The starting design is a nanobody of 113 residues, set against a bacterial type II toxin-antitoxin system toxin of the RelE/ParE family.

The target's sequence is MSYKIIPTEYFKQQVRRLQKSYPHIRNDLKGLSKILRQNHKAGRALGRGIYKIRLKSSDIPKGKRGGYRVITYVVDEEQKIRLLTIYIKPKKTTITDDEIMRIVQKEGLI

The nanobody starts as EVQLVESGGGVVQPGGSLRLSCVASRIDYILGAIAWYRQTPGNQRDWLATIYGNGDTYYADSVKGRFTVSRDNAKNTVYLQMNSLRPEDTALYYCRDRFWNYWGQGTLVTVSS

Folding the sequences together gives this model.
Amino acid sequence: MSYKIIPTEYFKQQVRRLQKSYPHIRNDLKGLSKILRQNHKAGRALGRGIYKIRLKSSDIPKGKRGGYRVITYVVDEEQKIRLLTIYIKPKKTTITDDEIMRIVQKEGLI
Amino acid sequence: EVQLVESGGGVVQPGGSLRLSCVASRIDYILGAIAWYRQTPGNQRDWLATIYGNGDTYYADSVKGRFTVSRDNAKNTVYLQMNSLRPEDTALYYCRDRFWNYWGQGTLVTVSS
Repeated sequence: MSYKIIPTEYFKQQVRRLQKSYPHIRNDLKGLSKILRQNHKAGRALGRGIYKIRLKSSDIPKGKRGGYRVITYVVDEEQKIRLLTIYIKPKKTTITDDEIMRIVQKEGLI
Repeated sequence: EVQLVESGGGVVQPGGSLRLSCVASRIDYILGAIAWYRQTPGNQRDWLATIYGNGDTYYADSVKGRFTVSRDNAKNTVYLQMNSLRPEDTALYYCRDRFWNYWGQGTLVTVSS
């Protein structure tokens, strides 16, 4: 029994933007798929089936702080994990509940 | 406070059809992602189908091909069309706002000879 991982259009847009500065992001995202196949609820729970996952960036030098943060929305009954957005620290330090809600609305998930 | 209201339940013969409706108790609340469930006494609620605000639909394997979820945004209503009904479909049927977790009180469907 495996969950289907579904990138939202907003997530894809953020990947395209990040790729300009972090050219190996798509390869780094293969690591995300491995994490989620082992634990579809990986990361810190933010409520309502939403999680925040840390993912290493191969474009950040070893020993420096930073890395990707991926926001997921998990629906167990459908066995689906939606990728809502991605950002990179230190460029963006946090994401607000209001920001997440706007993405959920825009993607038609509410 | 938002409550959902199901309607359209009733008694039907095996092989028959019913259409359930889901509306909000408040006229100003726009239905979002709505999921349908059913429950028999002593059991947990079983997920049947979900329709999202963008129109995407998903179904449990047990009802694929027999049940269809749809929405009419002009009427702010979600429907569950149930065809080829069987005695094992007898249950209390609920709709739920999937994201905000608002529930209805249920509508009873009885399938019997």

Residues are numbered sequentially along each chain, without an antibody numbering scheme. All structures and changes in binding described here are computed predictions, not measurements.

The binder's CDR3 reaches a largely hydrophobic patch, where Phe99 lies against the target's Arg48, Ile50, Tyr73, Met101, Val104 and Ile110, and Trp100 rests on Arg48 and Met101. Nearby, the target presents Glu77 and Glu78 on a helix. Glu77 meets the binder's Tyr37, Trp47, Arg96 and Arg98, while Glu78 meets Trp47, Thr50, Tyr52 and Tyr58. CDR2 also hydrogen bonds to the backbone near the target's C-terminus. Each variant is compared with the baseline, the best design up to that point.

How does Phe99 to Gln, in CDR3, rate as a change to binding? Harmful, the prediction says. Glutamine keeps the backbone hydrogen bond to the target's Arg48, but of the patch that phenylalanine covers, it packs only against Ile110. The binder's Trp100 also comes away from Arg48. A polar amide is probably a poor substitute for a broad ring on this greasy surface, so Phe99 stays.

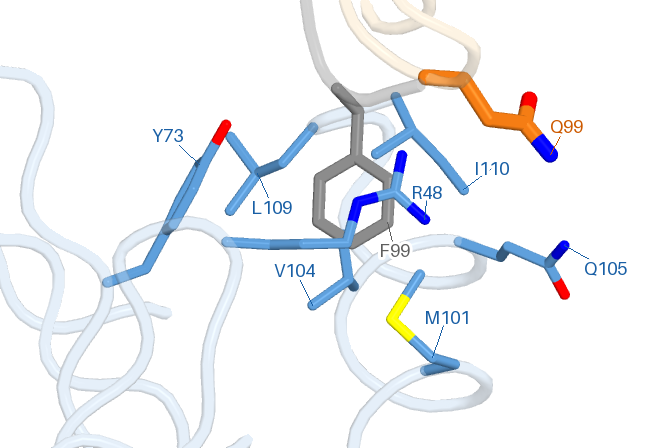
Phe99 to Gln among the target's Arg48, Tyr73, Met101, Val104 and Ile110, with the old side chain gray, the new one orange and target residues blue. These views use one predicted model apiece and draw its polar contacts as dashes; the text follows the consensus of the predictions, so the two can differ.

Gain, loss or no change from Asn54 to Ile, in CDR2? A predicted loss. Asparagine hydrogen bonds to the backbone of the target's Glu107, which an isoleucine side chain cannot do. The variant has no reliably modelled placement, though, so blaming that bond, or isoleucine's branched shape, is conjecture.

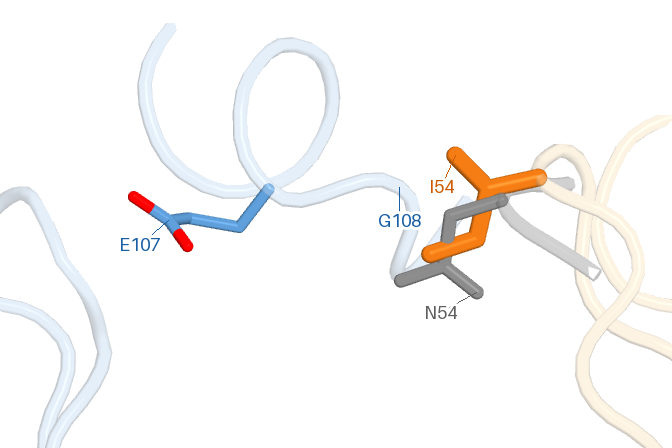
Asn54 to Ile beside the target's Glu107 and Gly108.

Does Arg96 to Asn, in CDR3, do anything to binding at all? Yes, it is predicted to weaken it. Arginine forms a salt bridge with the target's Glu77, whereas the short, neutral asparagine finds no lasting partner, and the binder's Tyr37 stops packing on Glu77. The binder's Arg98 picks up Val75 and a salt bridge to Glu78, apparently too little to compensate.

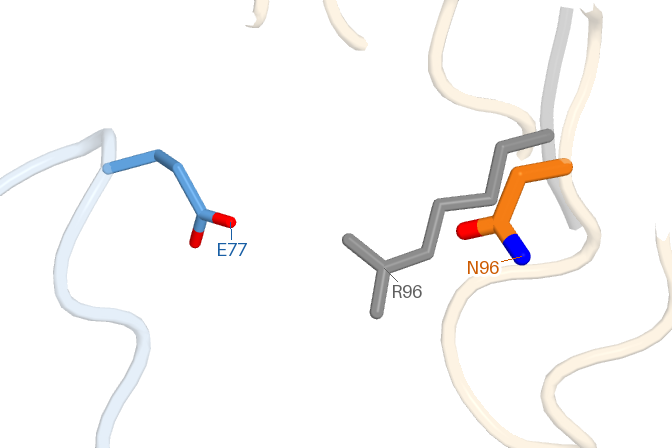
Arg96 to Asn near the target's Glu77.

Could Phe99 to Leu weaken the interaction with the target? Yes, it is expected to. Leucine still touches the target's Met101 and Ile110, but gives up Arg48, Ile50, Tyr73 and Val104. Taken with the glutamine result, this suggests that hydrophobicity alone is not enough, and that the patch needs the reach and flat face of a ring.

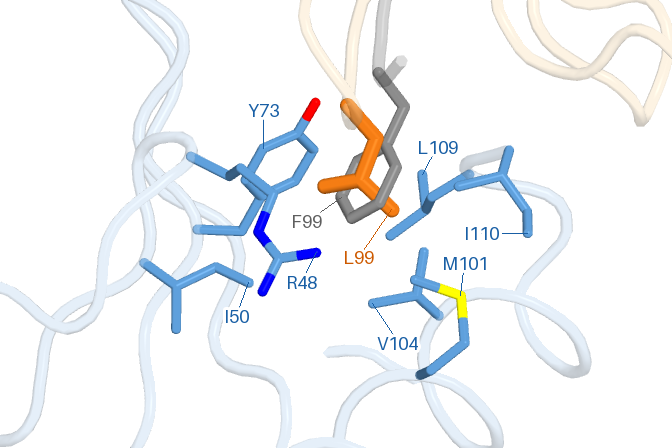
Phe99 to Leu with the target's Arg48, Ile50, Tyr73, Met101, Val104 and Ile110.

Would Trp100 to Glu, also in CDR3, strengthen the binder's grip? No, the modelled grip weakens. Glutamate makes a salt bridge with the target's Arg48, but tryptophan's packing on Arg48 and Met101 is gone. An ion pair must pay for stripping water from both charges, and this one seems to be worth less than the ring it replaces.

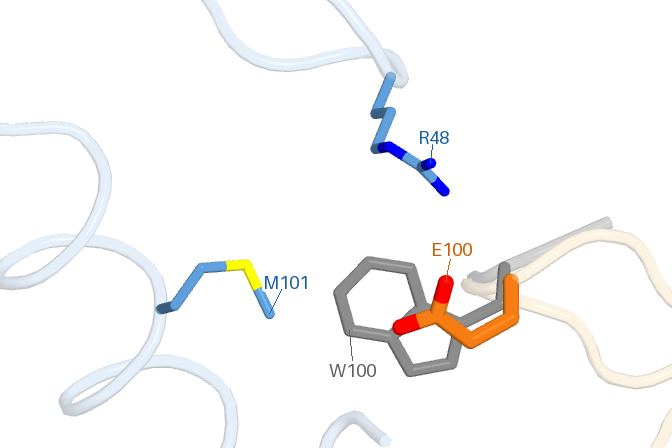
Trp100 to Glu beside the target's Arg48 and Met101.

Can we order Phe99 to Val without worrying about losing binding? No, predicted binding drops sharply. No dependable arrangement of the complex emerges, so valine's contacts cannot be read. It is smaller still than leucine and presumably leaves more of the hydrophobic patch uncovered. The starting design remains the baseline.

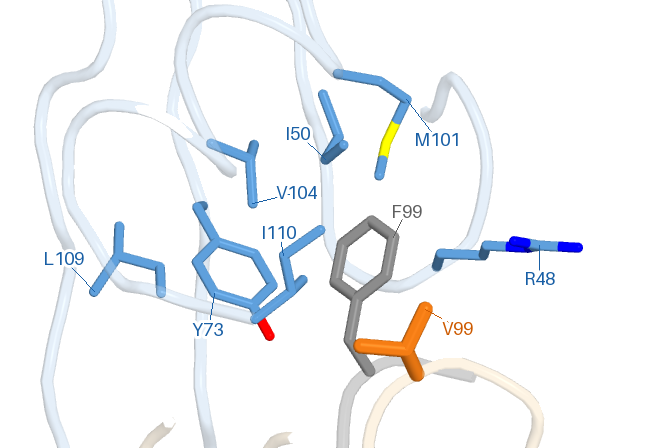
Phe99 to Val with the target's Arg48, Ile50, Tyr73, Met101, Val104 and Ile110.

How should we rate Gly53 to Lys, in CDR2? Most likely neutral, by the prediction. The backbone hydrogen bond to the target's Gly108 survives, and lysine adds some packing on the same residue. A bond between backbones needs no particular side chain, which may explain the tolerance. With nothing gained, the baseline keeps glycine.

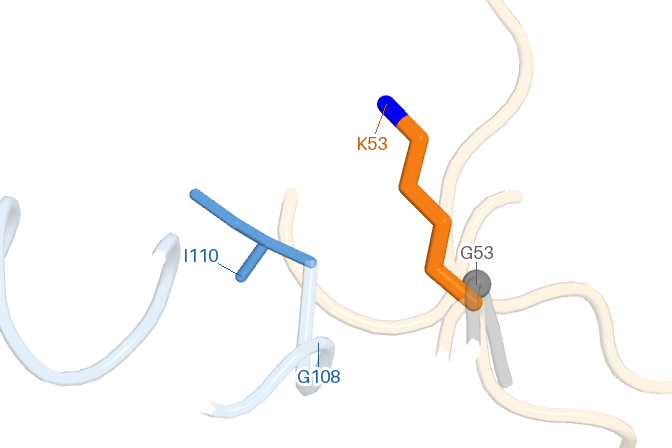
Gly53 to Lys near the target's Gly108 and Ile110.

Is Asp56 to Glu, in CDR2, a gain, a loss or no change? A computed gain. Aspartate has no consistent contact with the target, while glutamate forms a salt bridge with Arg82 on a target strand. The extra methylene probably brings the same charge within reach, and no existing contact is sacrificed. Glu56 joins the baseline.

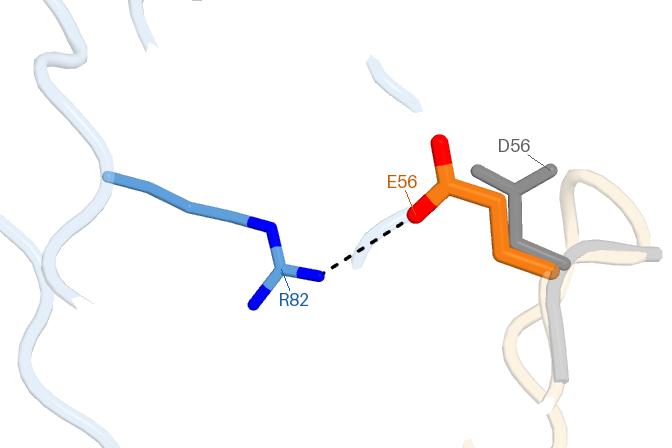
Asp56 to Glu beside the target's Arg82.

Does Asp28 to Thr, in CDR1, make any difference to binding? Not really; the prediction is about the same. Neither side chain engages the target steadily, so removing the charge plausibly matters little. The binder's Ala33 settles against the target's Ile110 without evident benefit, and the mutation is not kept.

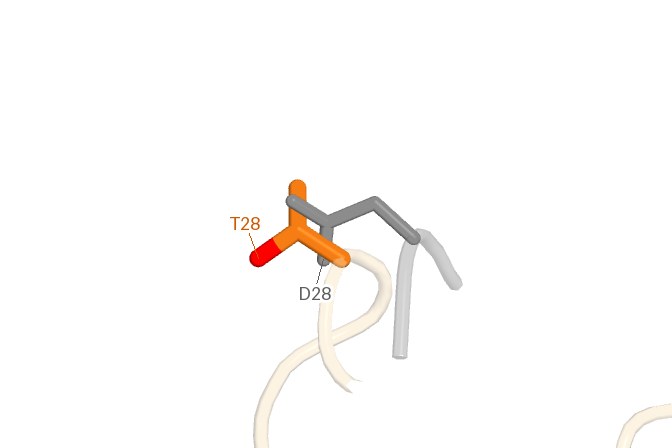
Asp28 to Thr, with no target residue close enough to be drawn.

Could Tyr52 to Ile together with Gly53 to Phe, both in CDR2, weaken the interaction? Yes, and the predicted loss is large. In the baseline, Tyr52 hydrogen bonds to the target's Glu78 and packs on Glu78 and Leu109, while Gly53 pairs with the backbone of Gly108. The variant's position on the target is too uncertain to interpret. Losing the tyrosine could be responsible, as could crowding by phenylalanine, and this pair cannot separate the two.

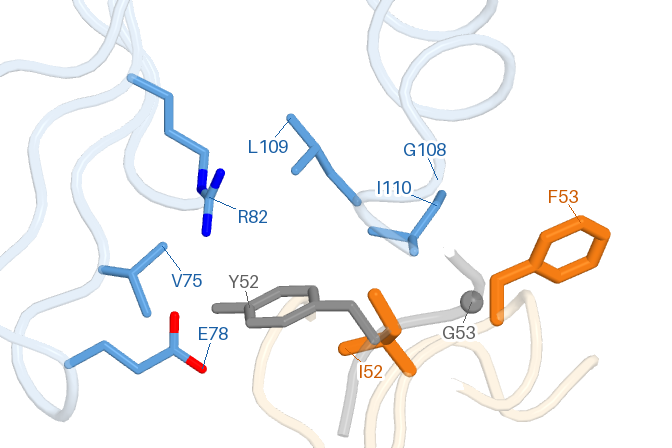
Tyr52 to Ile and Gly53 to Phe near the target's Glu78, Arg82, Gly108 and Leu109.

Would Thr50 to Leu, in CDR2, tighten the hold on the target? No, it is predicted to loosen it. Threonine's hydroxyl hydrogen bonds to the target's Glu78, whereas leucine only grazes Glu78 and Val75. The binder's Trp47 loses its packing on Glu78, although Arg98 gains some on Glu77. A bulkier, nonpolar group probably sits badly beside this carboxylate.

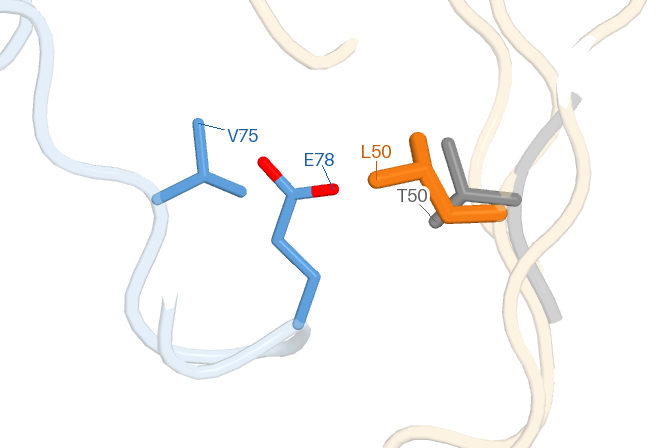
Thr50 to Leu beside the target's Val75 and Glu78.

Can we order Tyr58 to Ala, in CDR2, without fear for binding? Yes, predicted binding improves. Alanine keeps the packing on the target's Glu78, but gives up tyrosine's contact with Lys80 and its hydrogen bond to Arg82. Elsewhere, the binder's Arg98 gains a salt bridge to Glu78 as Arg96 loses its own to Glu77. These contacts do not readily explain a gain, though the ring may have been crowding Glu56 around the target's basic residues. Ala58 is carried forward.

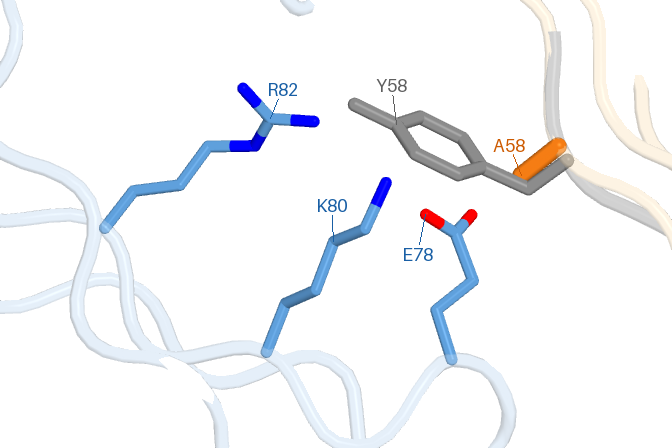
Tyr58 to Ala with the target's Glu78, Lys80 and Arg82.

How does Arg96 to Tyr rate? Most likely harmful, as modelled. In this baseline arginine only brushes the target's Glu77, and tyrosine holds no contact. The binder's Gly53 gains a backbone bond to Ile110, but Tyr37 loses its packing on Glu77, just as it does with Asn96. Arginine may therefore help by supplying nearby positive charge and organizing its neighbors, even without a firm salt bridge. It stays.

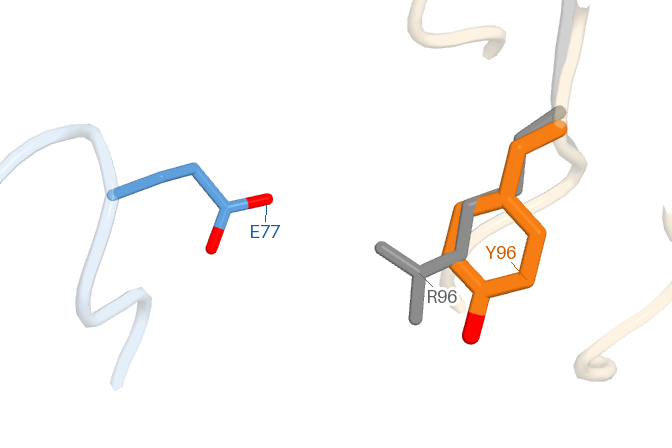
Arg96 to Tyr near the target's Glu77.

Gain, loss or no change from Trp100 to Phe? Essentially no change is predicted. The smaller ring keeps the packing on the target's Arg48 and Met101 and adds Ile110, while the binder's Thr50 and Arg98 lose their bonds to Glu78. Set beside the glutamate result, this suggests that either aromatic ring can serve here. The baseline is unchanged.

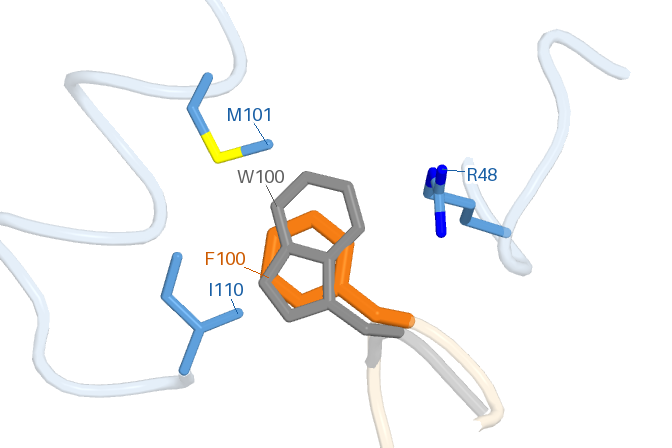
Trp100 to Phe with the target's Arg48, Met101 and Ile110.

Does Arg98 to Ile, in CDR3, affect binding at all? Yes, computed binding weakens. Arginine packs on the target's Glu77 and forms salt bridges with both Glu77 and Glu78, while isoleucine merely skims Tyr73. The binder's Arg96 regains its bridge to Glu77, but Thr50 loses its bond to Glu78. This acidic spot appears to want a long, positive side chain, so Arg98 remains.

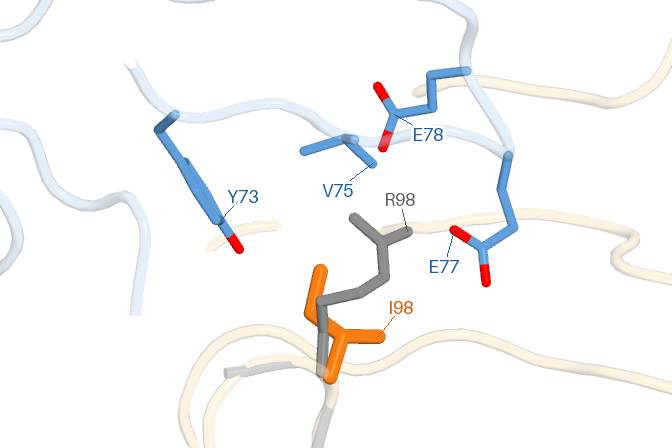
Arg98 to Ile among the target's Tyr73, Val75, Glu77 and Glu78.

Could Ala33 to Leu, in CDR1, combined with Trp100 to Phe, weaken the interaction? Unlikely; the pair is predicted to strengthen it. Alanine makes only glancing contact with the target's Leu109 and Ile110, whereas leucine packs on Tyr73. Phe100 keeps tryptophan's contacts with Arg48 and Met101. The binder's Tyr52 now packs on Arg82 and hydrogen bonds to it, and Gly53 adds a backbone bond to Leu109. In exchange, Thr50 and Arg98 release Glu78, and Asn54 releases Glu107.

Since Phe100 alone is neutral on the same baseline, leucine probably drives the gain by extending the hydrophobic contact, although it may depend on the smaller ring at position 100. Both mutations enter the baseline.

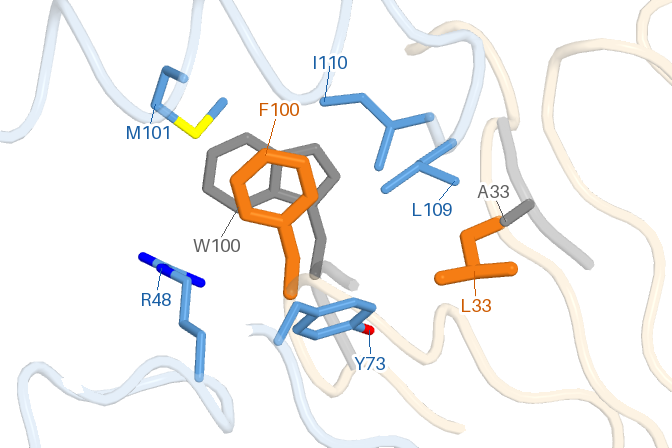
Ala33 to Leu and Trp100 to Phe with the target's Arg48, Tyr73, Met101, Leu109 and Ile110.

Would the reversal Ala58 to Tyr strengthen the grip? No, the predicted grip is weaker. Tyrosine recovers its packing on the target's Lys80 and its hydrogen bond to Arg82, and the binder's Thr50 bonds to Glu78 again. However, Tyr52 loses its hydrogen bond to Arg82, and Glu56 loses a salt bridge it has formed with Lys80. Both directions of this swap suggest that the ring competes with neighbors that make better use of those basic residues. Ala58 stays.

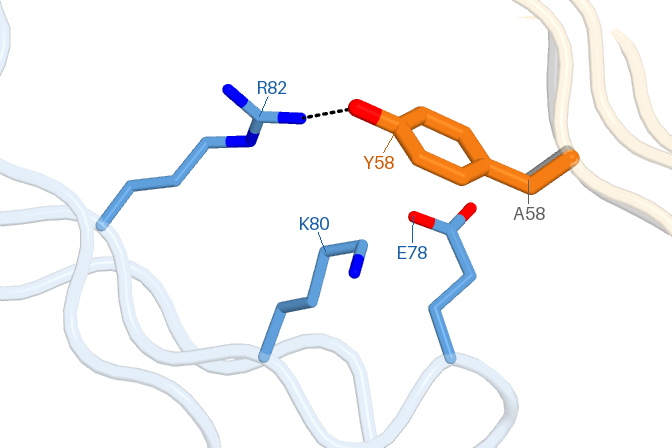
Ala58 to Tyr with the target's Glu78, Lys80 and Arg82.

Can we order Tyr52 to Asn and count on keeping binding? No, a steep drop is predicted. Tyrosine packs on the target's Glu78, Arg82 and Leu109 and hydrogen bonds to both charged residues; asparagine retains only Leu109. The binder's Leu33 also leaves Tyr73, Trp47 leaves Glu78, and Gly53 loses its bond to Leu109. Contacts gained by Thr50 with Glu78 and Asn54 with Glu107 do not make up for this. Tyrosine's ring and hydroxyl seem to brace the whole region, which also fits the earlier result with Ile52 and Phe53.

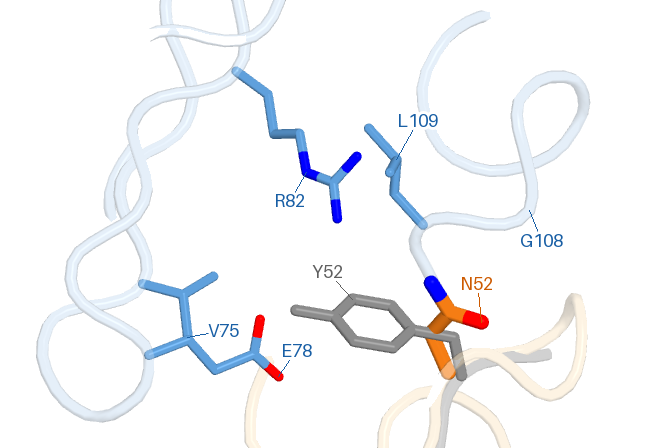
Tyr52 to Asn among the target's Glu78, Arg82, Gly108 and Leu109.

The best design overall thus carries Ala33 to Leu, Asp56 to Glu, Tyr58 to Ala and Trp100 to Phe. It is predicted to bind far better than the starting design, with a confidently modelled interface.

Its sequence is EVQLVESGGGVVQPGGSLRLSCVASRIDYILGLIAWYRQTPGNQRDWLATIYGNGETAYADSVKGRFTVSRDNAKNTVYLQMNSLRPEDTALYYCRDRFFNYWGQGTLVTVSS

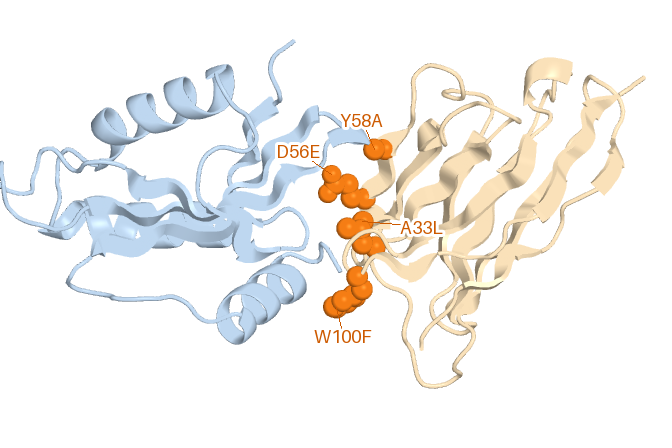
The whole final complex, with the target pale blue, the binder pale orange and the side chains that differ from the start as orange spheres.

So what does this target want from a binder? On its hydrophobic patch, the predictions favor phenylalanine at binder position 99, an aromatic ring at 100 against Arg48 and Met101, and probably leucine at 33 against Tyr73. Around the target's Glu77 and Glu78, they favor arginines at 96 and 98 and a small polar residue at 50, alongside the framework's Tyr37 and Trp47, which were never varied. In CDR2, they favor tyrosine at 52 spanning Glu78, Arg82 and Leu109, glutamate at 56 reaching Lys80 and Arg82, and alanine at 58 leaving room for both. Gly53 and Asn54 pair with the target's C-terminal backbone, with lysine tolerated at 53 and isoleucine disfavored at 54.

The predictions argue against smaller side chains at 52 or 99, against trading the ring at 100 for an acid, and against replacing the arginines or Thr50 with residues less suited to the glutamates. They also argue against tyrosine at 58, whose added contacts appear to come at its neighbors' expense.